# Fitting a minibinder to ribosomal protein bL25

This site on large ribosomal subunit protein bL25, from Acidobacteriota, posed a problem of mixed chemistry: a small hydrophobic patch lay among arginines, a lysine and polar loops. A 94-residue minibinder had to cover the patch while accommodating the charges around it. All structures and outcomes here came from a model and remain unverified by experiment.

Target sequence, possibly a single domain: MTQETIQVALRETIGKSASKGLRKQGMIPAVIYGLNEPPVAIAISPKTVARIIASDSGMNSLIHLQREGTEIKRHVIIKDVQRDPVTRRLVHVDLMRVDPDHRVRVKVRIVLKGTPAGVKDGGLLDFTHREIEVECLPSFIPAHIDVNVEHLKIGDSLRLDQLNLDSHLTLHGDAHNVVCSVVGKQAEEEAPAAEAAPAAAAAPAPAAKAKK

Starting binder: NFFLMLDIVMMLIEMELDEIDEDDKEELEEFVKEAIKPMKRLLRYYGVDDKIVKKYKKKLKGKSKKEKKKIFKKAKKELEKLYKEQFGDEEENH

The two are predicted to dock like this:
């Protein structure tokens, strides 16, 4: 859990002149919105934004903001980050308010660990669902989900309901969807034995790659 | 997006390296150790082979501040190339 509070300043003025002065000081304009409250314009350091994004939680980091000179605290997540493609400077950051006591729905990337046994035997790994949607309290949002696939043999598949998710996470979506599978030439074709012998010599394996 | 995240990580590295006095050799070497961590996390997150991190860690050892900056820029370009090679041609996005 990230408990550090990051101090931010309200933008003193709004408009071209204020934005130009802010960027001249090396700060980035950002907006805090959400939870049916009016948007708030703030200034934040580009180094601070980059440090948050480079942290273990990455773009899914729960950020604790405190407005400088006040007791106002906010829990936010990064919704969008924009860079100027020419200068490569951070131009704008969108921060969305979250209620720490209410579950939020977020997409989390799956990271496969290991090499399936079936792939070692000449099969192909078909990785179809690279992200899953989960519902959890903001403090429990994971950066990613590690899934060990070493046990998968040719013909095996891994479904969403077979993931060993933390008890704080609720899977959102069809639990029977396949995350990944290991496909072999013979298993994919299900061809008769008579055809398999000459086909294995003449034809390459079908391109049964992960498709949406 | 791998490329966006790599840009952000490298921007952080450049900003923090610029803050280190070029005469402080110990801090420069400690910085290399700290800079490698977010780079490894990024590669693991996107499933990119991280052997290249060891290569650049060795190349960075004992180099001047100016040389380290050049090496990090070269590493960024090589990582972008490695990602494209490992995850296919991005021409068609299919």
């Amino acid at each position: 859990m990230t408990q550090e509070t990051i101090q931010v300043a309200l933008r003193e003025t709004i408009g071209k002149s204020a934005s130009k002065g802010l960027r001249k000081q090396g700060m980035i304009p950002a907006v805090i919105y959400g939870l049916n409250e009016p948007p708030v314009a703030i200034a934040i350091s580009p180094k601070t934004v980059a440090r948050i994004i480079a942290s273990d939680s990455g773009m899914n980091s729960l950020i604790h903001l405190q407005r400088e000179g006040t007791e106002i605290k906010r829990h936010v997540i990064i919704k969008d980050v924009q860079r100027d493609p020419v200068t490569r400077r951070l131009v704008h950051v969108d921060l969305m308010r979250v209620d720490p006591d209410h579950r939020v729905r977020v997409k989390v990337r799956i990271v496969l660990k290991g090499t399936p046994a079936g792939v070692k035997d000449g099969g192909l790994l078909d990785f179809t669902h690279r992200e899953i949607e989960v519902e959890c309290l903001p403090s429990f949002i994971p950066a990613h989900i590690d899934v060990n696939v070493e046990h998968l043999k040719i013909g095996d598949s891994l479904r969403l309901d077979q993931l060993n998710l933390d008890s704080h996470l609720t899977l959102h979506g069809d639990a029977h969807n396949v995350v990944c599978s290991v496909v072999g030439k013979q298993a994919e074709e299900e061809a008769p034995a008579a055809e398999a012998a000459p086909a294995a010599a003449a034809a390459p394996a079908p391109a049964a790659k992960a498709k949406k | 997006n791998f490329f966006l995240m790599l840009d952000i990580v490298m921007m952080l590295i450049e900003m923090e390296l610029d803050e280190i006095d070029e005469d402080d050799k110990e801090e420069l070497e400690e910085f290399v150790k700290e800079a490698i961590k977010p780079m490894k996390r990024l590669l693991r997150y996107y499933g990119v082979d991280d052997k290249i991190v060891k290569k650049y860690k060795k190349k960075l050892k004992g180099k001047s501040k100016k040389e380290k900056k050049k090496i990090f820029k070269k590493a960024k370009k090589e990582l972008e190339k490695l990602y494209k090679e490992q995850f296919g041609d991005e021409e068609e996005n299919h």

In the starting model, the binder's first helix lay across the target's Ala50, Ile53 and Leu90, with salt bridges on either side. Its second helix reached toward the target's Asp56, Arg109 and His144. Each candidate was made from the best design so far, the parent sequence, and compared with it. Swaps always refer to the binder.

## Candidate 1

Arginine 41 was changed to histidine and lysine 76 to arginine. Arg41 had formed a salt bridge with the target's Asp56 and a hydrogen bond to its Ala54 backbone, while Lys76 had no lasting contact. The pair was predicted to be deleterious and was dropped. No reliable complex emerged. Histidine, shorter and mostly uncharged, may have been a poor substitute, but neither swap was isolated.

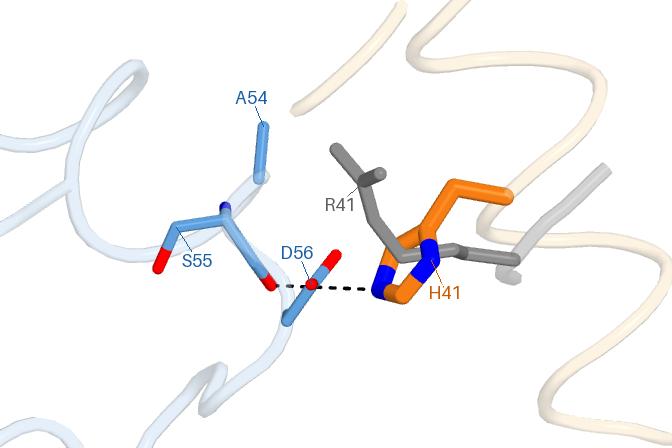
Arginine 41 to histidine near Ala54, Ser55 and Asp56, with the old side chain gray, the new one orange and target residues blue. Each close-up shows one of several predicted models, with close polar atoms joined by dashes; the text goes by what most predictions agree on, which may be fewer bonds.

## Candidate 2

Isoleucine 8, which rested against the target's Ala50 and Ile53, became leucine. This candidate scored far below the parent sequence, and the model could not place it with confidence. The two residues are isomers that branch at different carbons, so the patch probably demanded a particular shape as well as hydrophobicity.

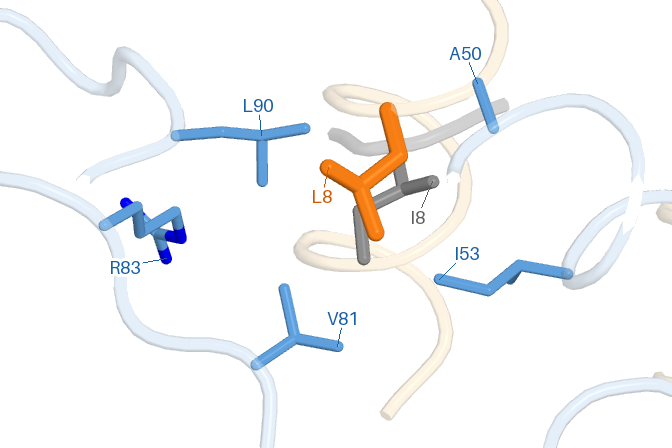
Isoleucine 8 to leucine among the target's Ala50, Ile53, Val81, Arg83 and Leu90.

## Candidate 3

Three swaps came together: glutamate 16 to serine, glutamate 19 to arginine and tyrosine 46 to serine. Both glutamates had touched the target's Lys47, Glu19 through a salt bridge, and Tyr46 had leaned on its Arg109. The result was expected to be a much weaker binder, and its placement was uncertain. Losing acids and adding a positive charge beside a lysine plausibly hurt, as might removing the ring.

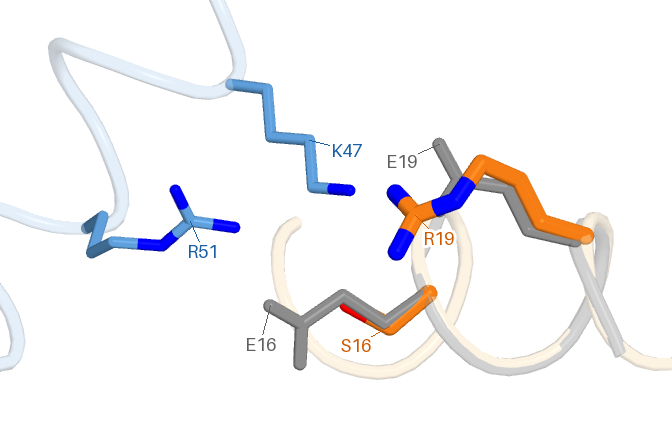
Glutamate 19 to arginine and glutamate 16 to serine, overlaid on the parent's pose near the target's Lys47 and Arg51.

## Candidate 4

Proline 38, in the second helix, had only grazed the target's Ala54 and was changed to alanine. The swap was predicted to be deleterious and left no dependable docking arrangement. So faint a contact did not explain the loss.

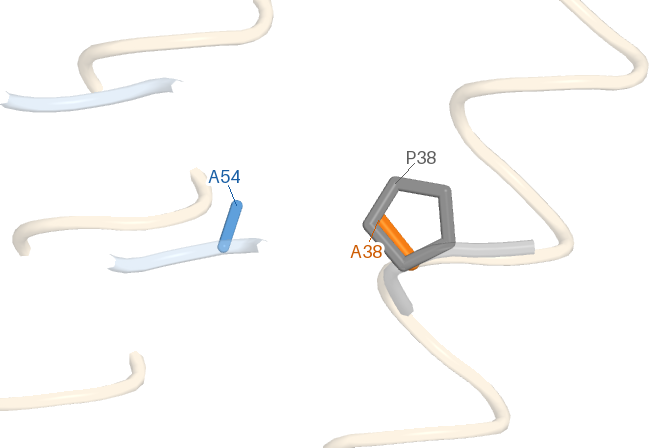
Proline 38 to alanine beside the target's Ala54.

## Candidate 5

Tyrosine 45 to asparagine replaced a ring that had lain against the target's Arg109 and His144. It scored above the starting design and became the parent sequence. Asn45 made a hydrogen bond to that histidine, suggesting that this polar edge suited a compact amide better than a bulky ring.

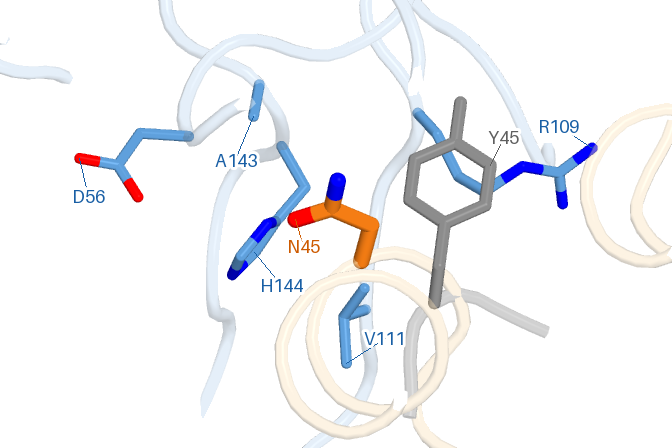
Tyrosine 45 to asparagine near the target's Asp56, Arg109, Val111, Ala143 and His144.

## Candidate 6

This candidate combined leucine 12 to methionine, methionine 15 to threonine and glutamate 90 to lysine. On the target, Leu12 had touched Ala50 and Arg51, Met15 had met Lys47, and Glu90 had brushed Arg130. The set was predicted to be strongly deleterious, with no trustworthy complex. Threonine's shorter reach or a new lysine near an arginine could have contributed, though the causes could not be separated.

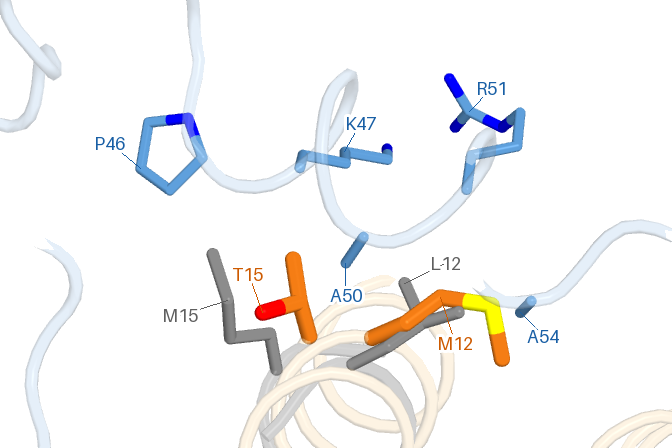
Leucine 12 to methionine and methionine 15 to threonine beside the target's Pro46, Lys47, Ala50, Arg51 and Ala54.

## Candidate 7

Proline 38 to alanine and lysine 76 to arginine returned, joined by phenylalanine 87 to tyrosine. Pro38 had skimmed the target's Ala54, Lys76 now sat near its similarly charged Arg88, and Phe87 had lain against its Arg130, also hydrogen bonding through the backbone. The combination was expected to be a stronger binder, and all three swaps were carried forward.

Ala38 made no persistent contact, Arg76 stayed near the target's Arg88, and Tyr87 still leaned on its Arg130. These contacts offered no clear reason for the gain. Since Ala38 alone had fared worse, its effect apparently depended on the surrounding sequence or was outweighed here.

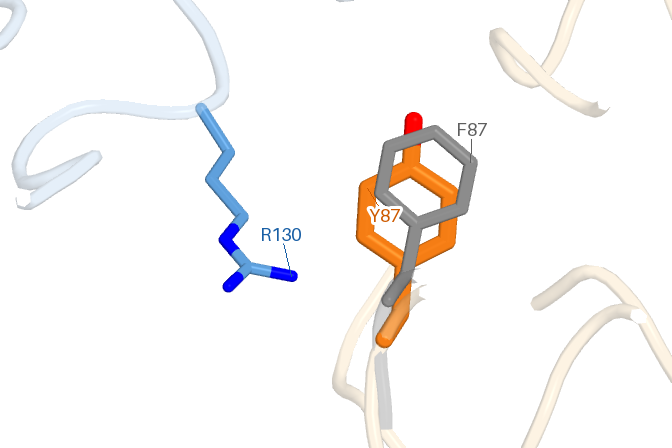
Phenylalanine 87 to tyrosine beside the target's Arg130.

## Candidate 8

Glutamate 19 became lysine and arginine 41 became asparagine, altering the residues that had formed salt bridges with the target's Lys47 and Asp56, respectively. The candidate scored below the parent sequence. Lys19 disengaged, whereas Asn41 kept the hydrogen bond to the target's Ala54 backbone and Asn45 gained one to its Asp56 backbone. The binder's Met11, Leu12 and Met15 all lost contacts, so the charge reversal may have loosened the first helix, although neither swap was tested alone.

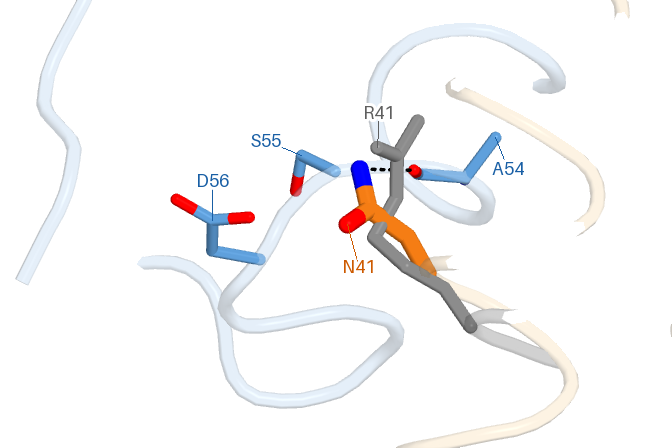
Arginine 41 to asparagine near the target's Ala54, Ser55 and Asp56.

## Candidate 9

Phenylalanine 3 to glycine and aspartate 23 to asparagine changed residues with no regular contact with the target. Together they were predicted to be beneficial, and both were kept. Gly3 just reached the target's Arg83 and Asn23 stayed clear, leaving the gain largely unexplained.

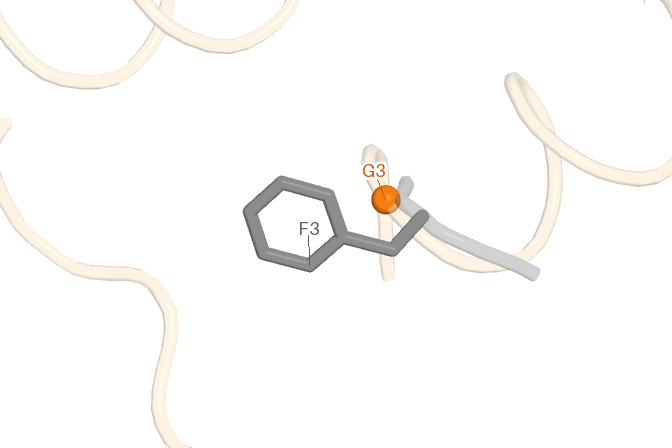
Phenylalanine 3 to glycine, with no target residue near enough to draw.

## Candidate 10

Leucine 12 to glycine removed the side chain lying against the target's Ala50 and Arg51. The model expected a stronger binder, and this became the parent sequence.

Gly12 made only light contact with that alanine, but the binder's Met5 and Val9 now reached the target's Ile53, and Met15 reached its Pro46. Glu16 lost its contacts with the target's Lys47 and Arg51. Glycine usually destabilizes a helix, but here removing bulk probably let the helix settle more closely onto the hydrophobic patch.

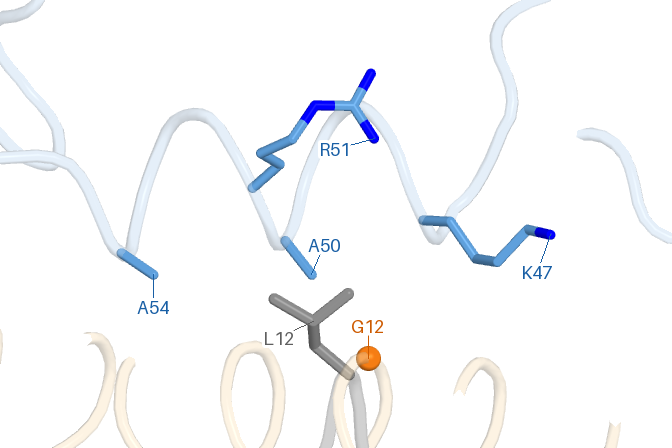
Leucine 12 to glycine facing the target's Lys47, Ala50, Arg51 and Ala54.

## Candidate 11

Leucine 4 was swapped to isoleucine and methionine 11 to glutamine. Leu4 had touched the target's Arg83, and Met11 its Pro46 and Leu90. The pair scored above the parent sequence and was carried forward.

Ile4 kept the arginine contact, while Gln11 hydrogen bonded to the target's Arg88 backbone and lay along its Arg89. Elsewhere, Ile8 reached the target's Val81, Glu16 regained its Lys47, and Asn45 bonded to its Ser55 backbone. An amide satisfying exposed loop backbone was a plausible source of the gain, though Ile4 may have shared in it.

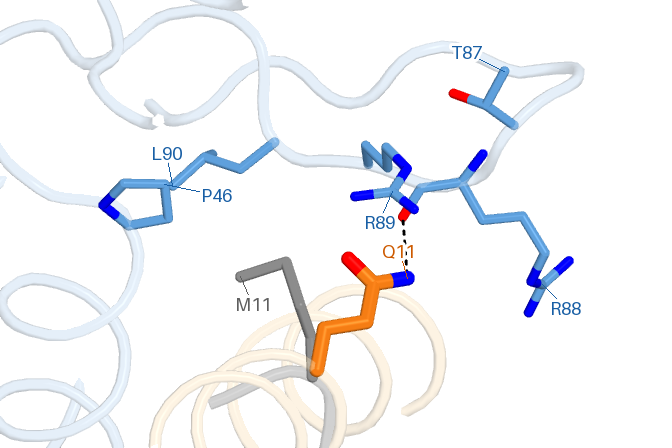
Methionine 11 to glutamine near the target's Pro46, Thr87, Arg88, Arg89 and Leu90.

## Candidate 12

The swaps were glutamine 11 to methionine, tyrosine 87 to lysine and aspartate 89 to glutamine. Gln11 had held the target's Arg88 backbone, Tyr87 had engaged its Phe127 and Arg130, and Asp89 had grazed that same Arg130. This set was predicted to be strongly deleterious.

Met11 returned to the target's Leu90 without the hydrogen bond, Gln89 disengaged, and Lys87 put positive charge beside the target's Arg130. The binder's Tyr83 also lost hydrogen bonds to the target's Arg109 and Arg130. A new salt bridge from Glu90 apparently could not offset these losses.

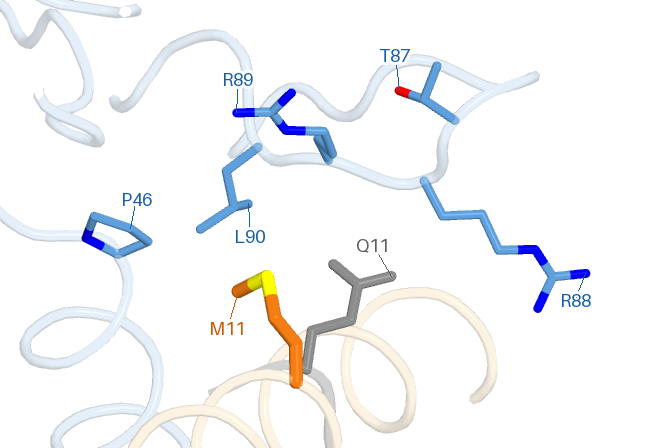
Glutamine 11 to methionine beside the target's Pro46 and its loop from Thr87 to Leu90.

## Candidate 13

Glutamate 91, a loop residue with no sustained target contact, became aspartate. The swap was predicted to be neutral and was not retained. Asp91 also stayed free, so shortening the acid presumably mattered little.

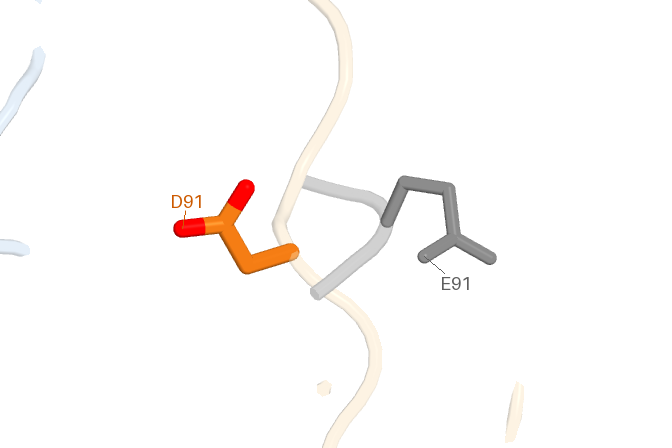
Glutamate 91 to aspartate, with no target residue within drawing range.

## Candidate 14

Arginine 76 to histidine accompanied glutamate 91 to aspartate. Arg76 had been near the target's Arg88, and Glu91 had been free. The candidate scored about level with the parent sequence, which stood. Neither new residue engaged the target, suggesting that the neighboring positive charges had cost little.

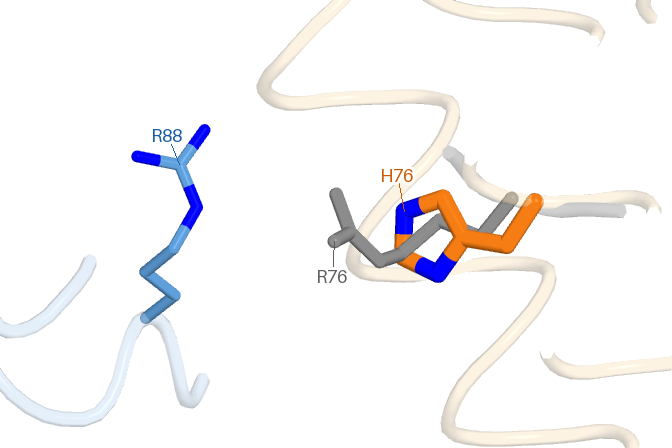
Arginine 76 to histidine near the target's Arg88.

## Candidate 15

Glutamate 16 and glutamate 90 each became leucine. Glu16 had touched the target's Lys47 and paired with its Arg51, while Glu90 had touched its Arg130 and paired with its Arg109. This was expected to be a weaker binder. The leucines kept the nonpolar contacts but could form no salt bridges, and Tyr83 lost its bond to the target's Arg109. Charge probably mattered at one or both positions.

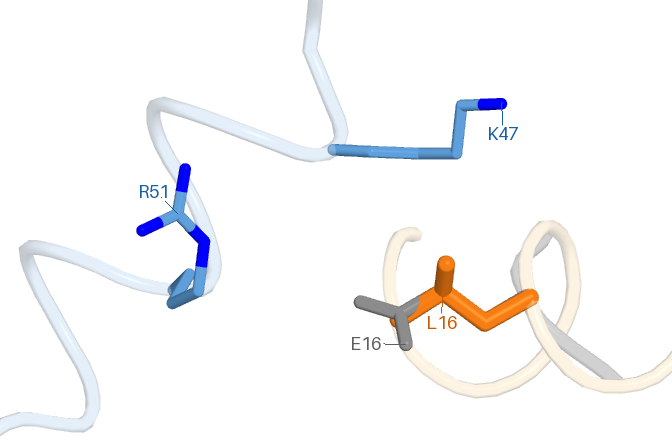
Glutamate 16 to leucine near the target's Lys47 and Arg51.

## Candidate 16

Isoleucine 8 was changed to tryptophan. By now Ile8 nestled among the target's Val49, Ala50, Ile53, Val81 and Leu90. The candidate scored far below the parent sequence and could not be docked convincingly. The indole was probably too large for a pocket where even leucine's shape had been disfavored.

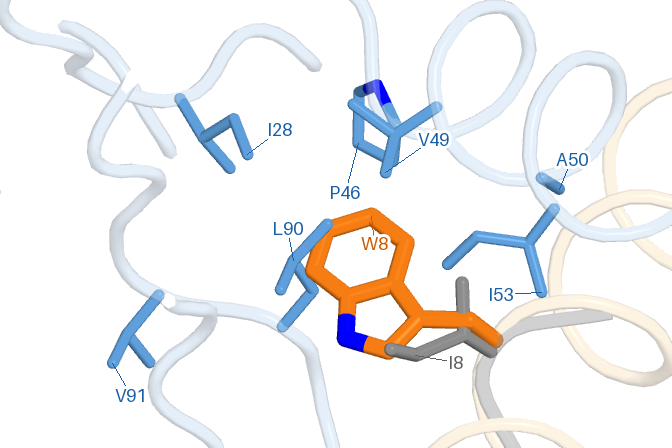
Isoleucine 8 to tryptophan, overlaid on the parent's pose among the target's Ile28, Pro46, Val49, Ala50, Ile53, Leu90 and Val91.

## Candidate 17

Methionine 5 to isoleucine, aspartate 7 to alanine and tyrosine 87 to lysine came together. On the target, Met5 had touched Ile53 and Met59, Asp7 had bridged Arg83 and Arg88, and Tyr87 had engaged Phe127 and Arg130. A much weaker binder was predicted.

Ile5 retained only the target's Met59, Ala7 lost the salt bridges, and Lys87 scarcely reached the target's Arg130. Although Arg41 regained its salt bridge, Arg76 now lay near the target's Arg83. Uncompensated positive charge and poorer packing likely both contributed.

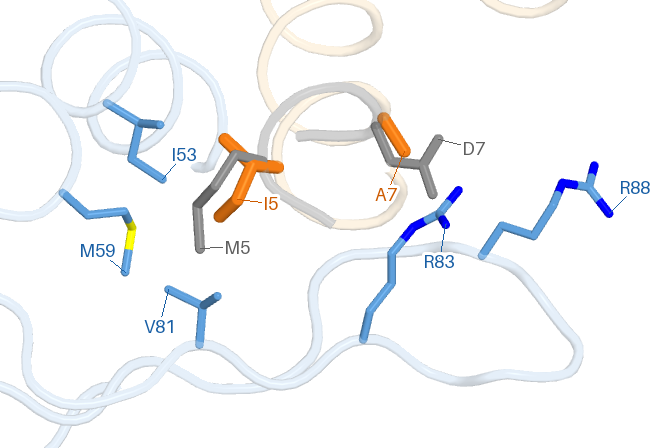
Methionine 5 to isoleucine and aspartate 7 to alanine near the target's Ile53, Met59, Val81, Arg83 and Arg88.

## Candidate 18

Tyrosine 46, resting on the target's Arg109, became phenylalanine. The change was predicted to be neutral, so the parent sequence stayed. Phe46 held the same contact, although Gln11 lost touch with the target's Arg89. The hydroxyl seemed dispensable.

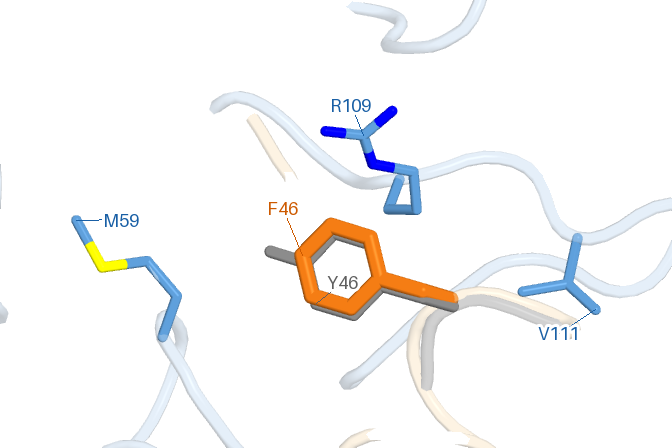
Tyrosine 46 to phenylalanine near the target's Met59, Arg109 and Val111.

## The resulting design

Candidate 11 was the best overall, scoring far above the start with a confidently modelled interface. It carried Gly3, Ile4, Gln11, Gly12, Asn23, Ala38, Asn45, Arg76 and Tyr87.

Final binder: NFGIMLDIVMQGIEMELDEIDENDKEELEEFVKEAIKAMKRLLRNYGVDDKIVKKYKKKLKGKSKKEKKKIFKKARKELEKLYKEQYGDEEENH

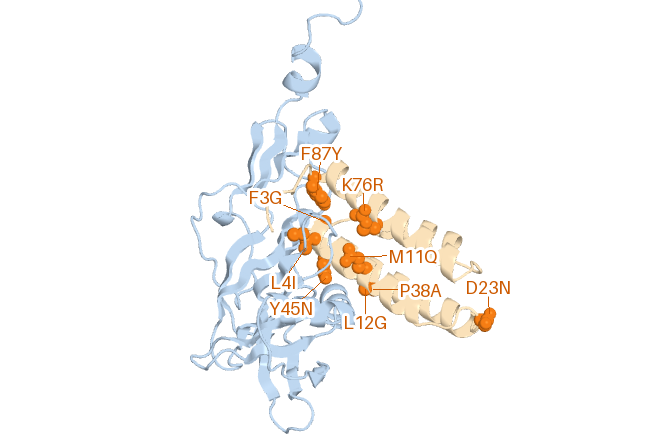
The final complex, with the target pale blue, the binder pale orange and side chains that differ from the start as orange spheres.

## What the target wanted

The predictions favored isoleucine at binder position 8, flanked by Met5 and Val9, over the target's hydrophobic patch, with glycine at 12 apparently allowing a close approach. They favored amides at 11 and 45 for hydrogen bonding to the target's loops, while Arg41 held the target's Ala54 backbone.

Around the rim, the preferred design set acids against the target's bases: Asp7 with Arg83 and Arg88, Glu16 with Arg51, Glu19 with Lys47, Glu80 with Arg88, and Glu90 with Arg109. Aromatic residues at binder positions 46, 83 and 87 engaged the face bearing the target's Arg109, Phe127 and Arg130.

The clearest thing to avoid was reshaping or enlarging position 8. On evidence from combined swaps, the predictions also disfavored removing the rim's acids or placing positive charge at binder positions 19, 87 or 90.